# Nanobody designs against a bacterial YbaK/aminoacyl-tRNA synthetase-associated domain-containing protein

Target sequence: MTQRMGKEEVIAFLHDGGCEFEIVEHEAVFTMEGMEALNLPFGEEVVKNLFLRDDKKRNYYLVVMPEDKPANLKELRTKLEARPLRFASEDDLAQYLGLRGGAVSPFGVLNDEDAAVQVVFDEELRGYRGLGVHPNDNTATLHVALDDMVRIIESHGNSMRFVELSRPEPEE

Starting nanobody, numbered sequentially along the chain: EVQLVESGGGLVQPGRSLTLSCAASGFTLSTKPAGWYRQAPGKQRELVAAIGDDKTEYADSVKGRFTISRDNAKNSIYLQMNSLRPEDTALYYCAAWQSLQEPQYWGQGTQVTVSS

A model of the two together, with the target as the first chain:
Amino acid sequence: MTQRMGKEEVIAFLHDGGCEFEIVEHEAVFTMEGMEALNLPFGEEVVKNLFLRDDKKRNYYLVVMPEDKPANLKELRTKLEARPLRFASEDDLAQYLGLRGGAVSPFGVLNDEDAAVQVVFDEELRGYRGLGVHPNDNTATLHVALDDMVRIIESHGNSMRFVELSRPEPEE
Amino acid sequence: EVQLVESGGGLVQPGRSLTLSCAASGFTLSTKPAGWYRQAPGKQRELVAAIGDDKTEYADSVKGRFTISRDNAKNSIYLQMNSLRPEDTALYYCAAWQSLQEPQYWGQGTQVTVSS
């Protein structure tokens, strides 16, 4: 049986590592509207997590970016110097990150035994006080410093990089 | 290729019922959070109902009147709309998403008009 890092395991991992974090426990939510209704103290720093793969199923990417920035897979393809990108399947989520839809999180890399997933942070996140992310479970939301998240990912062995992602111009 | 196709829209009288259907092709819909949005003329698109693993979410304006459901065998979700009101008039979209914040797939929409 694969040992899965779920909600309690992620929280314990942060405690054991001496990471400072805030946590809010809540009912399960899986829409942005449901998340907004929670009125989290750090709600404006909740981030978007996209699990992508290339068209050949050879490379997998976990992209962490500002919630209000639209995903642009063509831009990501270019900046990552990747093959054409698409969203990875639910089976891929379970296989590589031990996650389900609605609970995608950078902490999913703790379940990536082969460190196969490439993590990509938007440079804009460097301006955040911390990142609002789930502990691999959508019944809680953590607020964790970016530097701690980077250290955790690097220590686990996953590749990691920062990329500047554009904001679209207003449509007028 | 990936598609979401809505059906079941139409003109109905106030107080009546209507069922919307959304069939997915090119991916497995029932393994994703999925739902219905609507957009009335001159208004922003709003969430109507969503379904995850074992939980549903509804907009306050439709609670008790609308029910979302899914049929894994047909790779489809449904919206049962009871006690329809003129305020429910809108273009209804099926959507599916991997992340909380952004649906990855959208249908073309099906029009629901509630009028005498």
């Amino acid at each position: 049986m694969t040992q899965r890092m779920g909600k309690e395991e992620v929280i314990a991992f942060l405690h054991d590592g001496g990471c400072e974090f805030e946590i809010v426990e809540h009912e399960a939510v899986f829409t942005m509207e449901g998340m907004e209704a929670l009125n989290l103290p750090f709600g404006e720093e909740v981030v978007k997590n996209l699990f992508l793969r290339d068209d050949k199923k050879r490379n997998y990417y976990l992209v962490v970016m500002p919630e209000d920035k639209p995903a642009n897979l063509k831009e990501l393809r270019t900046k990552l110097e990747a093959r054409p990108l698409r969203f990875a399947s639910e089976d891929d989520l379970a296989q590589y990150l031990g996650l389900r839809g609605g609970a995608v999180s950078p902490f999913g890399v703790l379940n990536d035994e082969d460190a196969a997933v490439q993590v990509v942070f938007d440079e804009e996140l460097r301006g955040y006080r911390g990142l609002g992310v789930h502990p691999n479970d959508n019944t809680a939301t953590l607020h964790v410093a970016l530097d701690d998240m980077v250290r955790i990912i690097e220590s686990h062995g996953n590749s990691m990089r920062f990329v500047e992602l554009s904001r679209p111009e207003p449509e007028e | 290729e990936v598609q979401l196709v809505e059906s079941g829209g139409g003109l109905v009288q106030p107080g009546r019922s209507l069922t919307l259907s959304c069939a997915a092709s090119g991916f497995t819909l029932s393994t994703k959070p999925a739902g219905w949005y609507r957009q009335a003329p001159g208004k922003q698109r709003e969430l109507v109902a969503a379904i995850g693993d074992d939980k549903t979410e509804y907009a306050d304006s439709v609670k008790g009147r609308f029910t979302i459901s899914r049929d894994n065998a047909k790779n489809s979700i449904y919206l049962q709309m009871n006690s329809l009101r003129p305020e429910d008039t809108a273009l209804y979209y099926c959507a599916a998403w991997q992340s909380l914040q952004e649906p990855q797939y959208w249908g073309q929409g099906t029009q629901v008009t509630v009028s005498s």

All structures and binding outcomes here are computer predictions, not measurements.

## 1. L100I

Problem: What happens when binder Leu100, in CDR3, becomes its isomer isoleucine?

Solution: Computed binding holds level, so leucine stays. Ile100 still packs against target Phe30, Thr31 and Met35, but loses Gly102, His134 and a backbone hydrogen bond with Met32. New packing elsewhere, on target Glu90 and Leu50, may compensate.

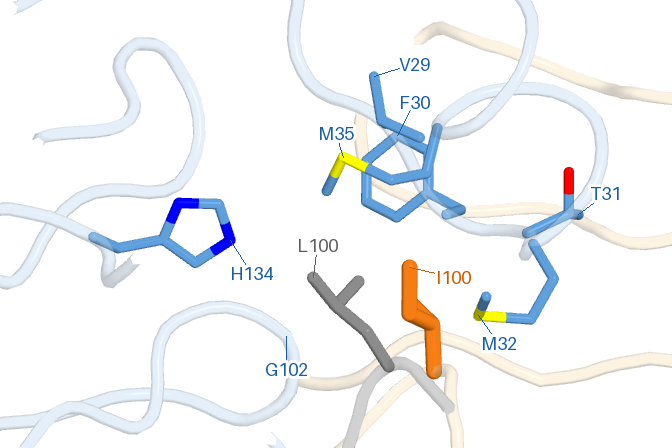
L100I, with the old side chain gray, the new one orange, and target residues including Phe30, Thr31 and Met35 blue. Each close-up shows one of several predicted models, with close polar atoms joined by dashes; the description keeps to bonds found in a majority of the models.

## 2. Q104W

Problem: How does the design fare with tryptophan replacing binder Gln104 in CDR3?

Solution: This is a predicted loss, and the swap is dropped. Gln104 rests against target Phe87. The larger ring may not fit there, but the variant cannot be placed reliably, so its contacts are unknown.

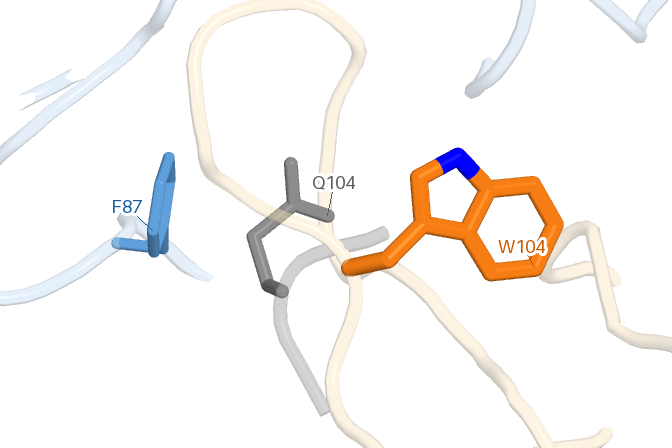
Q104W laid onto the earlier design's pose, beside target Phe87.

## 3. G52L

Problem: Binder Gly52, in CDR2, has no side chain. What does leucine do here?

Solution: Computed binding goes up, making this the best design so far. Glycine only grazes target Phe30, whereas leucine packs against it, and binder Tyr37 gains contact with target Glu33. Covering the aromatic ring plausibly outweighs the hydrogen bonds that binder Trp97 and Gln98 lose to the target backbone.

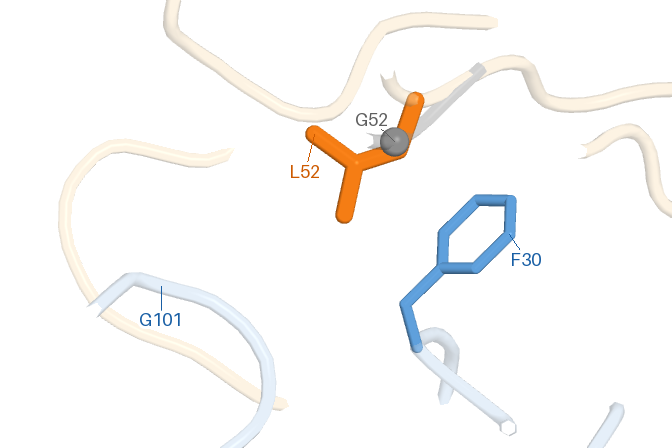
G52L with target Phe30 and Gly101.

## 4. L100T

Problem: With Leu52 in place, what if binder Leu100 becomes the smaller, polar threonine?

Solution: The predicted gain is large, and the swap is kept. In the preceding model, Leu100 has shifted and only brushes target Asn49. Thr100 packs against target Leu50 and Phe87, while binder Ser99 and Gln101 gain hydrogen bonds to the backbone of target Phe51 and Asn49. Threonine may let CDR3 settle along this strand, although binder Gln98 loses its contact with target Phe87.

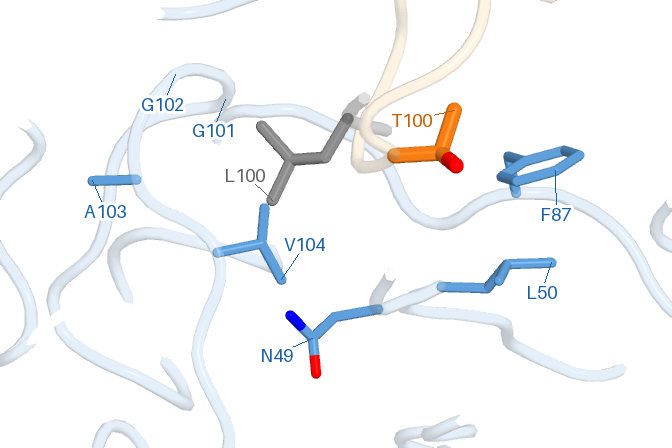
L100T with target Asn49, Leu50 and Phe87.

## 5. E57I

Problem: What follows from trading binder Glu57, in CDR2, for nonpolar isoleucine?

Solution: Computed binding goes down sharply, so Glu57 remains. Glutamate lies against target Phe30 and Thr31, hydrogen bonding to Thr31 and the Phe30 backbone. Isoleucine retains only the Phe30 packing. Its short, branched side chain seems to offer nothing in place of the lost contacts.

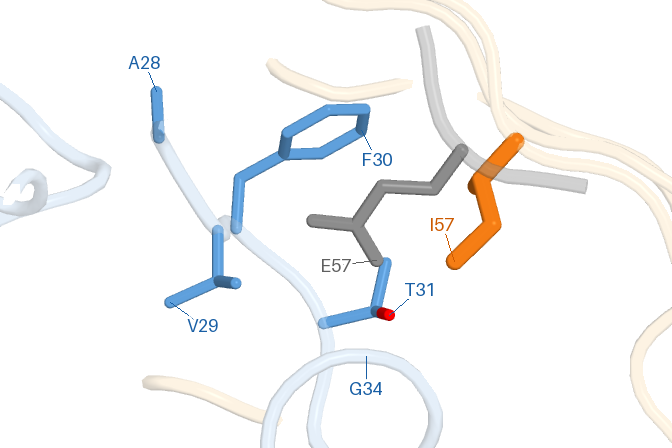
E57I with target Phe30, Thr31 and Gly34.

## 6. S99D

Problem: What is the effect of a negatively charged aspartate replacing binder Ser99 in CDR3?

Solution: A large predicted loss rules it out. Ser99 hydrogen bonds to the backbone of target Phe51 and Ala88. Aspartate makes neither bond and scarcely reaches target Ala88, Leu93 and Val104. A charge is probably costly to bury among these nonpolar residues.

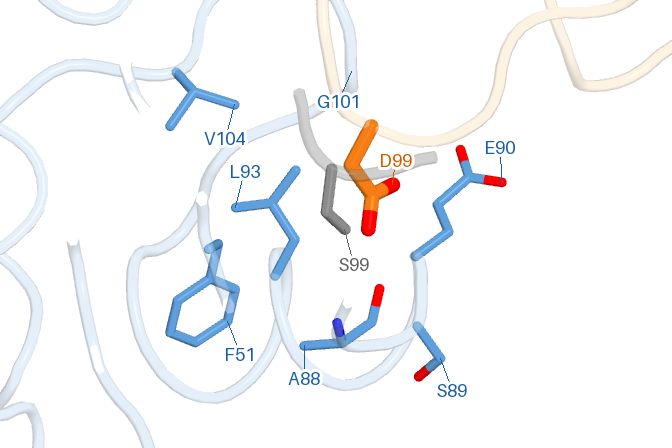
S99D with target Phe51, Ala88, Leu93 and Val104.

## 7. E57L

Problem: How does leucine do in place of binder Glu57?

Solution: It brings a large predicted loss and is discarded. Leu57 contacts only target Gly34, giving up glutamate's packing and hydrogen bonds at Phe30 and Thr31. A branched hydrocarbon appears poorly suited to this target loop.

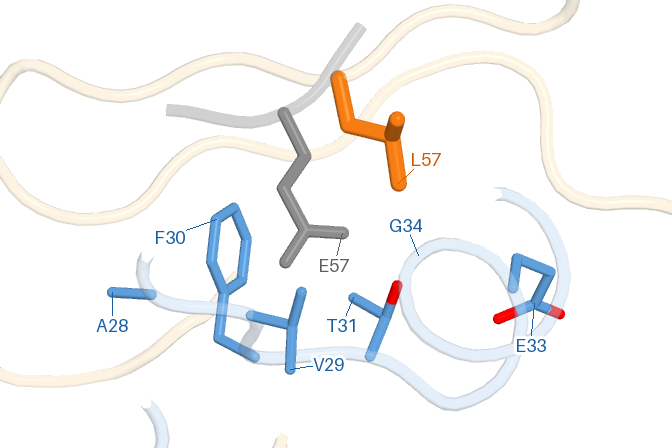
E57L with target Phe30, Thr31 and Gly34.

## 8. L52A

Problem: What if binder Leu52 is trimmed to alanine?

Solution: Computed binding goes down, and leucine is retained. Both residues touch target Phe30, but a methyl group presumably covers less of the ring. Binder Gln101 also loses its hydrogen bond to the backbone of target Asn49.

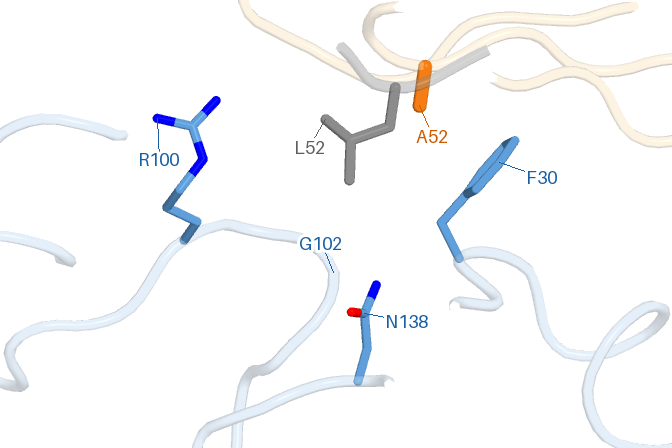
L52A with target Phe30, Arg100, Gly102 and Asn138.

## 9. E102I

Problem: Binder Glu102, in CDR3, becomes isoleucine. What is the result?

Solution: The design shows a predicted loss and is set aside. Glutamate packs against target Met32 and Lys48 and forms a salt bridge with the lysine. Isoleucine contacts target Met32 and Leu50, which apparently cannot make up for the missing charge pair.

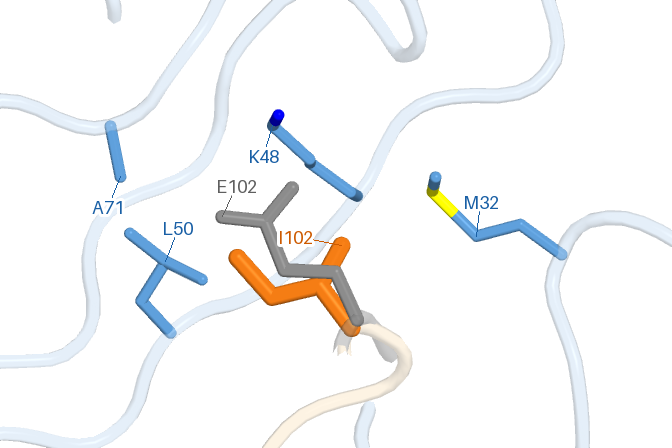
E102I with target Met32, Lys48 and Leu50.

## 10. W97Y

Problem: Does it matter if binder Trp97, in CDR3, becomes tyrosine?

Solution: Yes, computed binding goes down, so tryptophan stays. Either ring lies against target Thr31, while elsewhere binder Lys32 loses contact with target Glu90. The local contacts do not explain the difference.

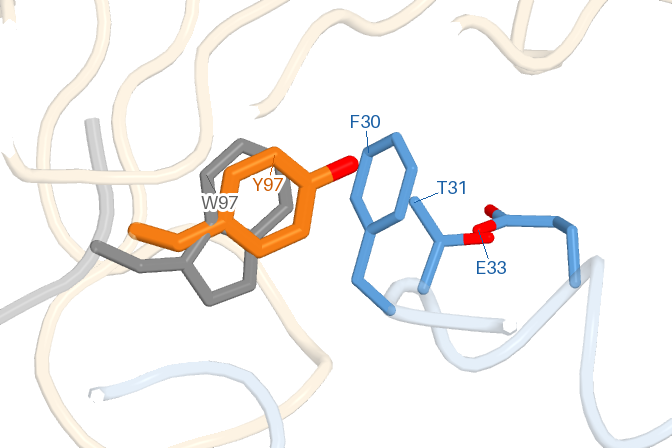
W97Y with target Phe30, Thr31 and Glu33.

## 11. I51F

Problem: What does phenylalanine do in place of binder Ile51 in CDR2?

Solution: The predicted loss is large, and Ile51 is kept. Isoleucine hardly meets target Phe30, and the variant yields no dependable model of the complex. This position usually faces a nanobody's core, so a bulky ring might distort CDR2.

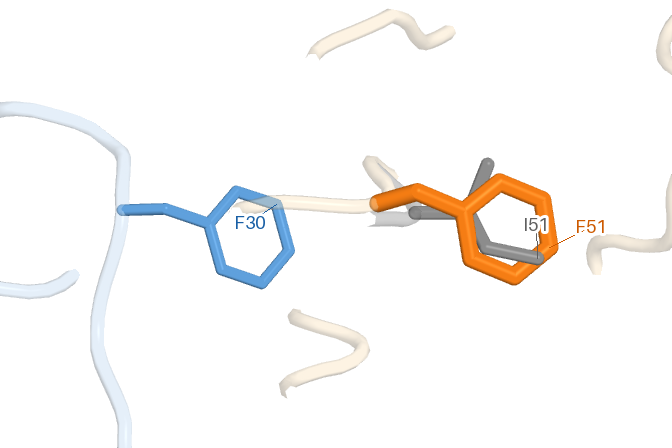
I51F laid onto the earlier design's pose, with target Phe30.

## 12. P33K

Problem: How does the design respond when binder Pro33, in CDR1, becomes lysine?

Solution: Computed binding goes down steeply, leaving proline in place. Lysine keeps proline's packing on target Phe30 and adds a hydrogen bond to its backbone. However, binder Gln98 and Ser99 lose bonds to target Ala88 and Phe51, and binder Lys32 leaves target Glu90. Proline's rigidity may help align the binding loops.

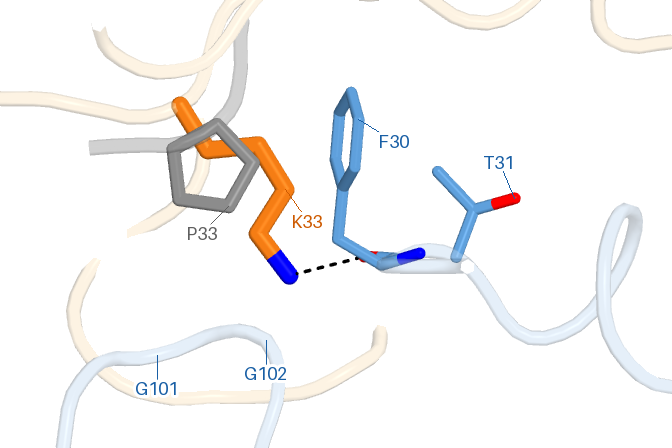
P33K with target Phe30, Thr31, Gly101 and Gly102.

## 13. Q101G

Problem: What happens when binder Gln101, in CDR3, is reduced to glycine?

Solution: A predicted gain makes this the best design so far. Glutamine packs against target Lys48 and hydrogen bonds with Asn49, whereas glycine only skims Met32 and Lys48. Binder Ser99 and Thr100 also lose contacts. In exchange, binder Lys32 forms a salt bridge with target Glu90, and binder Pro33 and Lys55 meet target Gly101 and Phe30, respectively. Glycine's flexibility may allow a better overall fit.

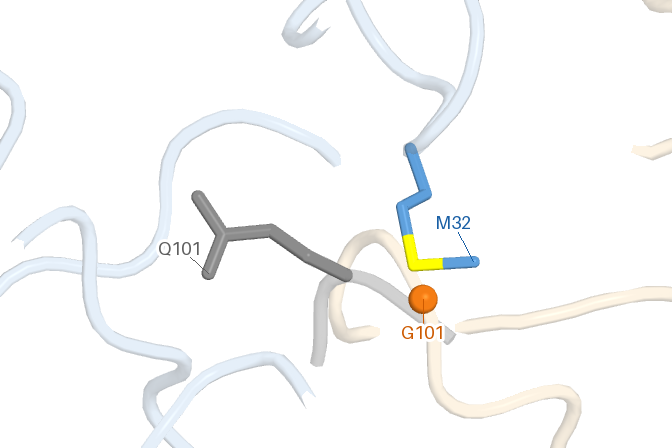
Q101G near target Met32, with the old binder laid onto the new pose.

## 14. T100R

Problem: With Gly101 beside it, binder Thr100 becomes the long, positively charged arginine. What follows?

Solution: Computed binding goes up, and the swap is carried forward. In the preceding model, Thr100 sits against target Phe30 and Thr31, bonding to the Phe30 backbone. Arginine stretches along target Thr31, Met32 and Met35, forms a salt bridge with Glu67, and hydrogen bonds to His134 and the Val47 backbone. Its hydrocarbon stem and charged tip likely suit this mixed surface.

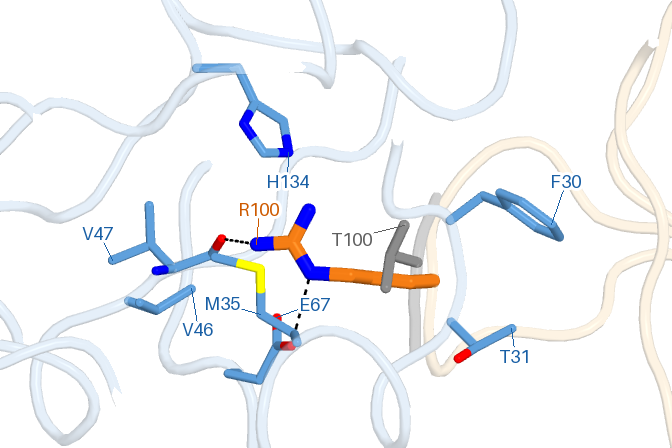
T100R with target Thr31, Met35, Val47, Glu67 and His134.

## 15. E57M

Problem: What does methionine do in place of binder Glu57?

Solution: Computed binding is essentially unchanged, so Glu57 stays. Methionine gives up hydrogen bonds to target Phe30, Thr31 and Gly34, and packs against Thr31 and Glu33. A long, flexible side chain that reaches target Thr31 may matter more than charge, although isoleucine and leucine were tested with a different CDR3.

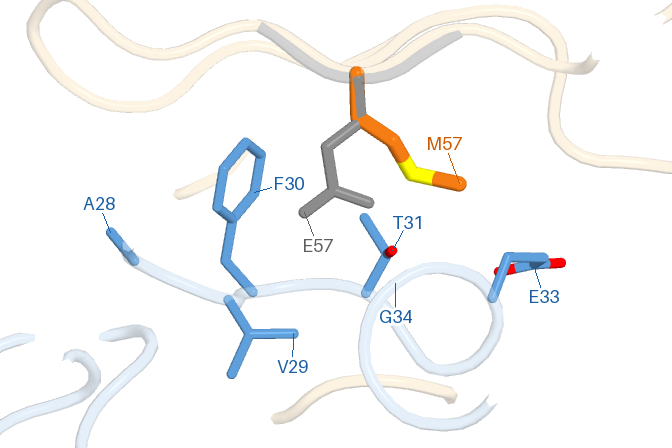
E57M with target Phe30, Thr31, Glu33 and Gly34.

## The best design and what the target wants

Design 14 ranks best overall. It carries G52L + L100R + Q101G and shows a large predicted gain over the start, with a confidently modelled interface.

Final sequence: EVQLVESGGGLVQPGRSLTLSCAASGFTLSTKPAGWYRQAPGKQRELVAAILDDKTEYADSVKGRFTISRDNAKNSIYLQMNSLRPEDTALYYCAAWQSRGEPQYWGQGTQVTVSS

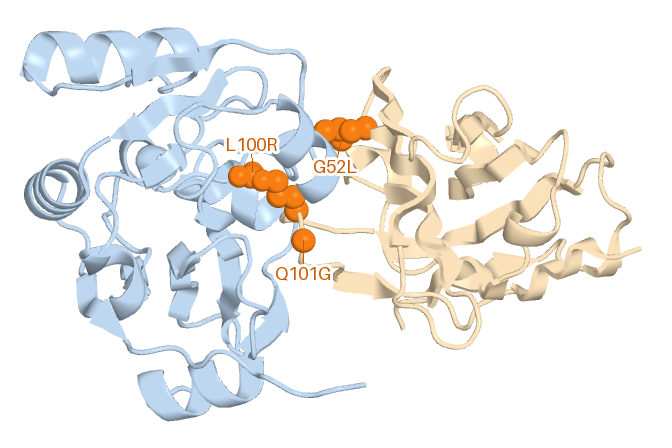
The final complex, with the target pale blue, the binder pale orange and side chains that differ from the start as orange spheres.

The predictions favor a binder that surrounds target Phe30, here with Pro33, Ala50, Leu52, Lys55 and Glu57. Binder position 52 does best with a sizeable hydrophobic side chain, and position 57 with a long, flexible one such as glutamate or methionine.

They also favor matched charges: binder Arg100 with target Glu67, binder Glu102 with target Lys48, binder Lys32 with target Glu90, and binder Asp53 with target Arg100, though no swap tests the last two. In CDR3, Trp97, Gln98 and a small, neutral Ser99 hydrogen bond to the target backbone, and glycine is preferred to glutamine at 101.

In the binder, the predictions argue against branched hydrocarbons at 57, aspartate at 99, lysine at 33, aromatic bulk at 51 or 104, shrinking Leu52 or Trp97, and replacing the charge at 102 with a nonpolar group.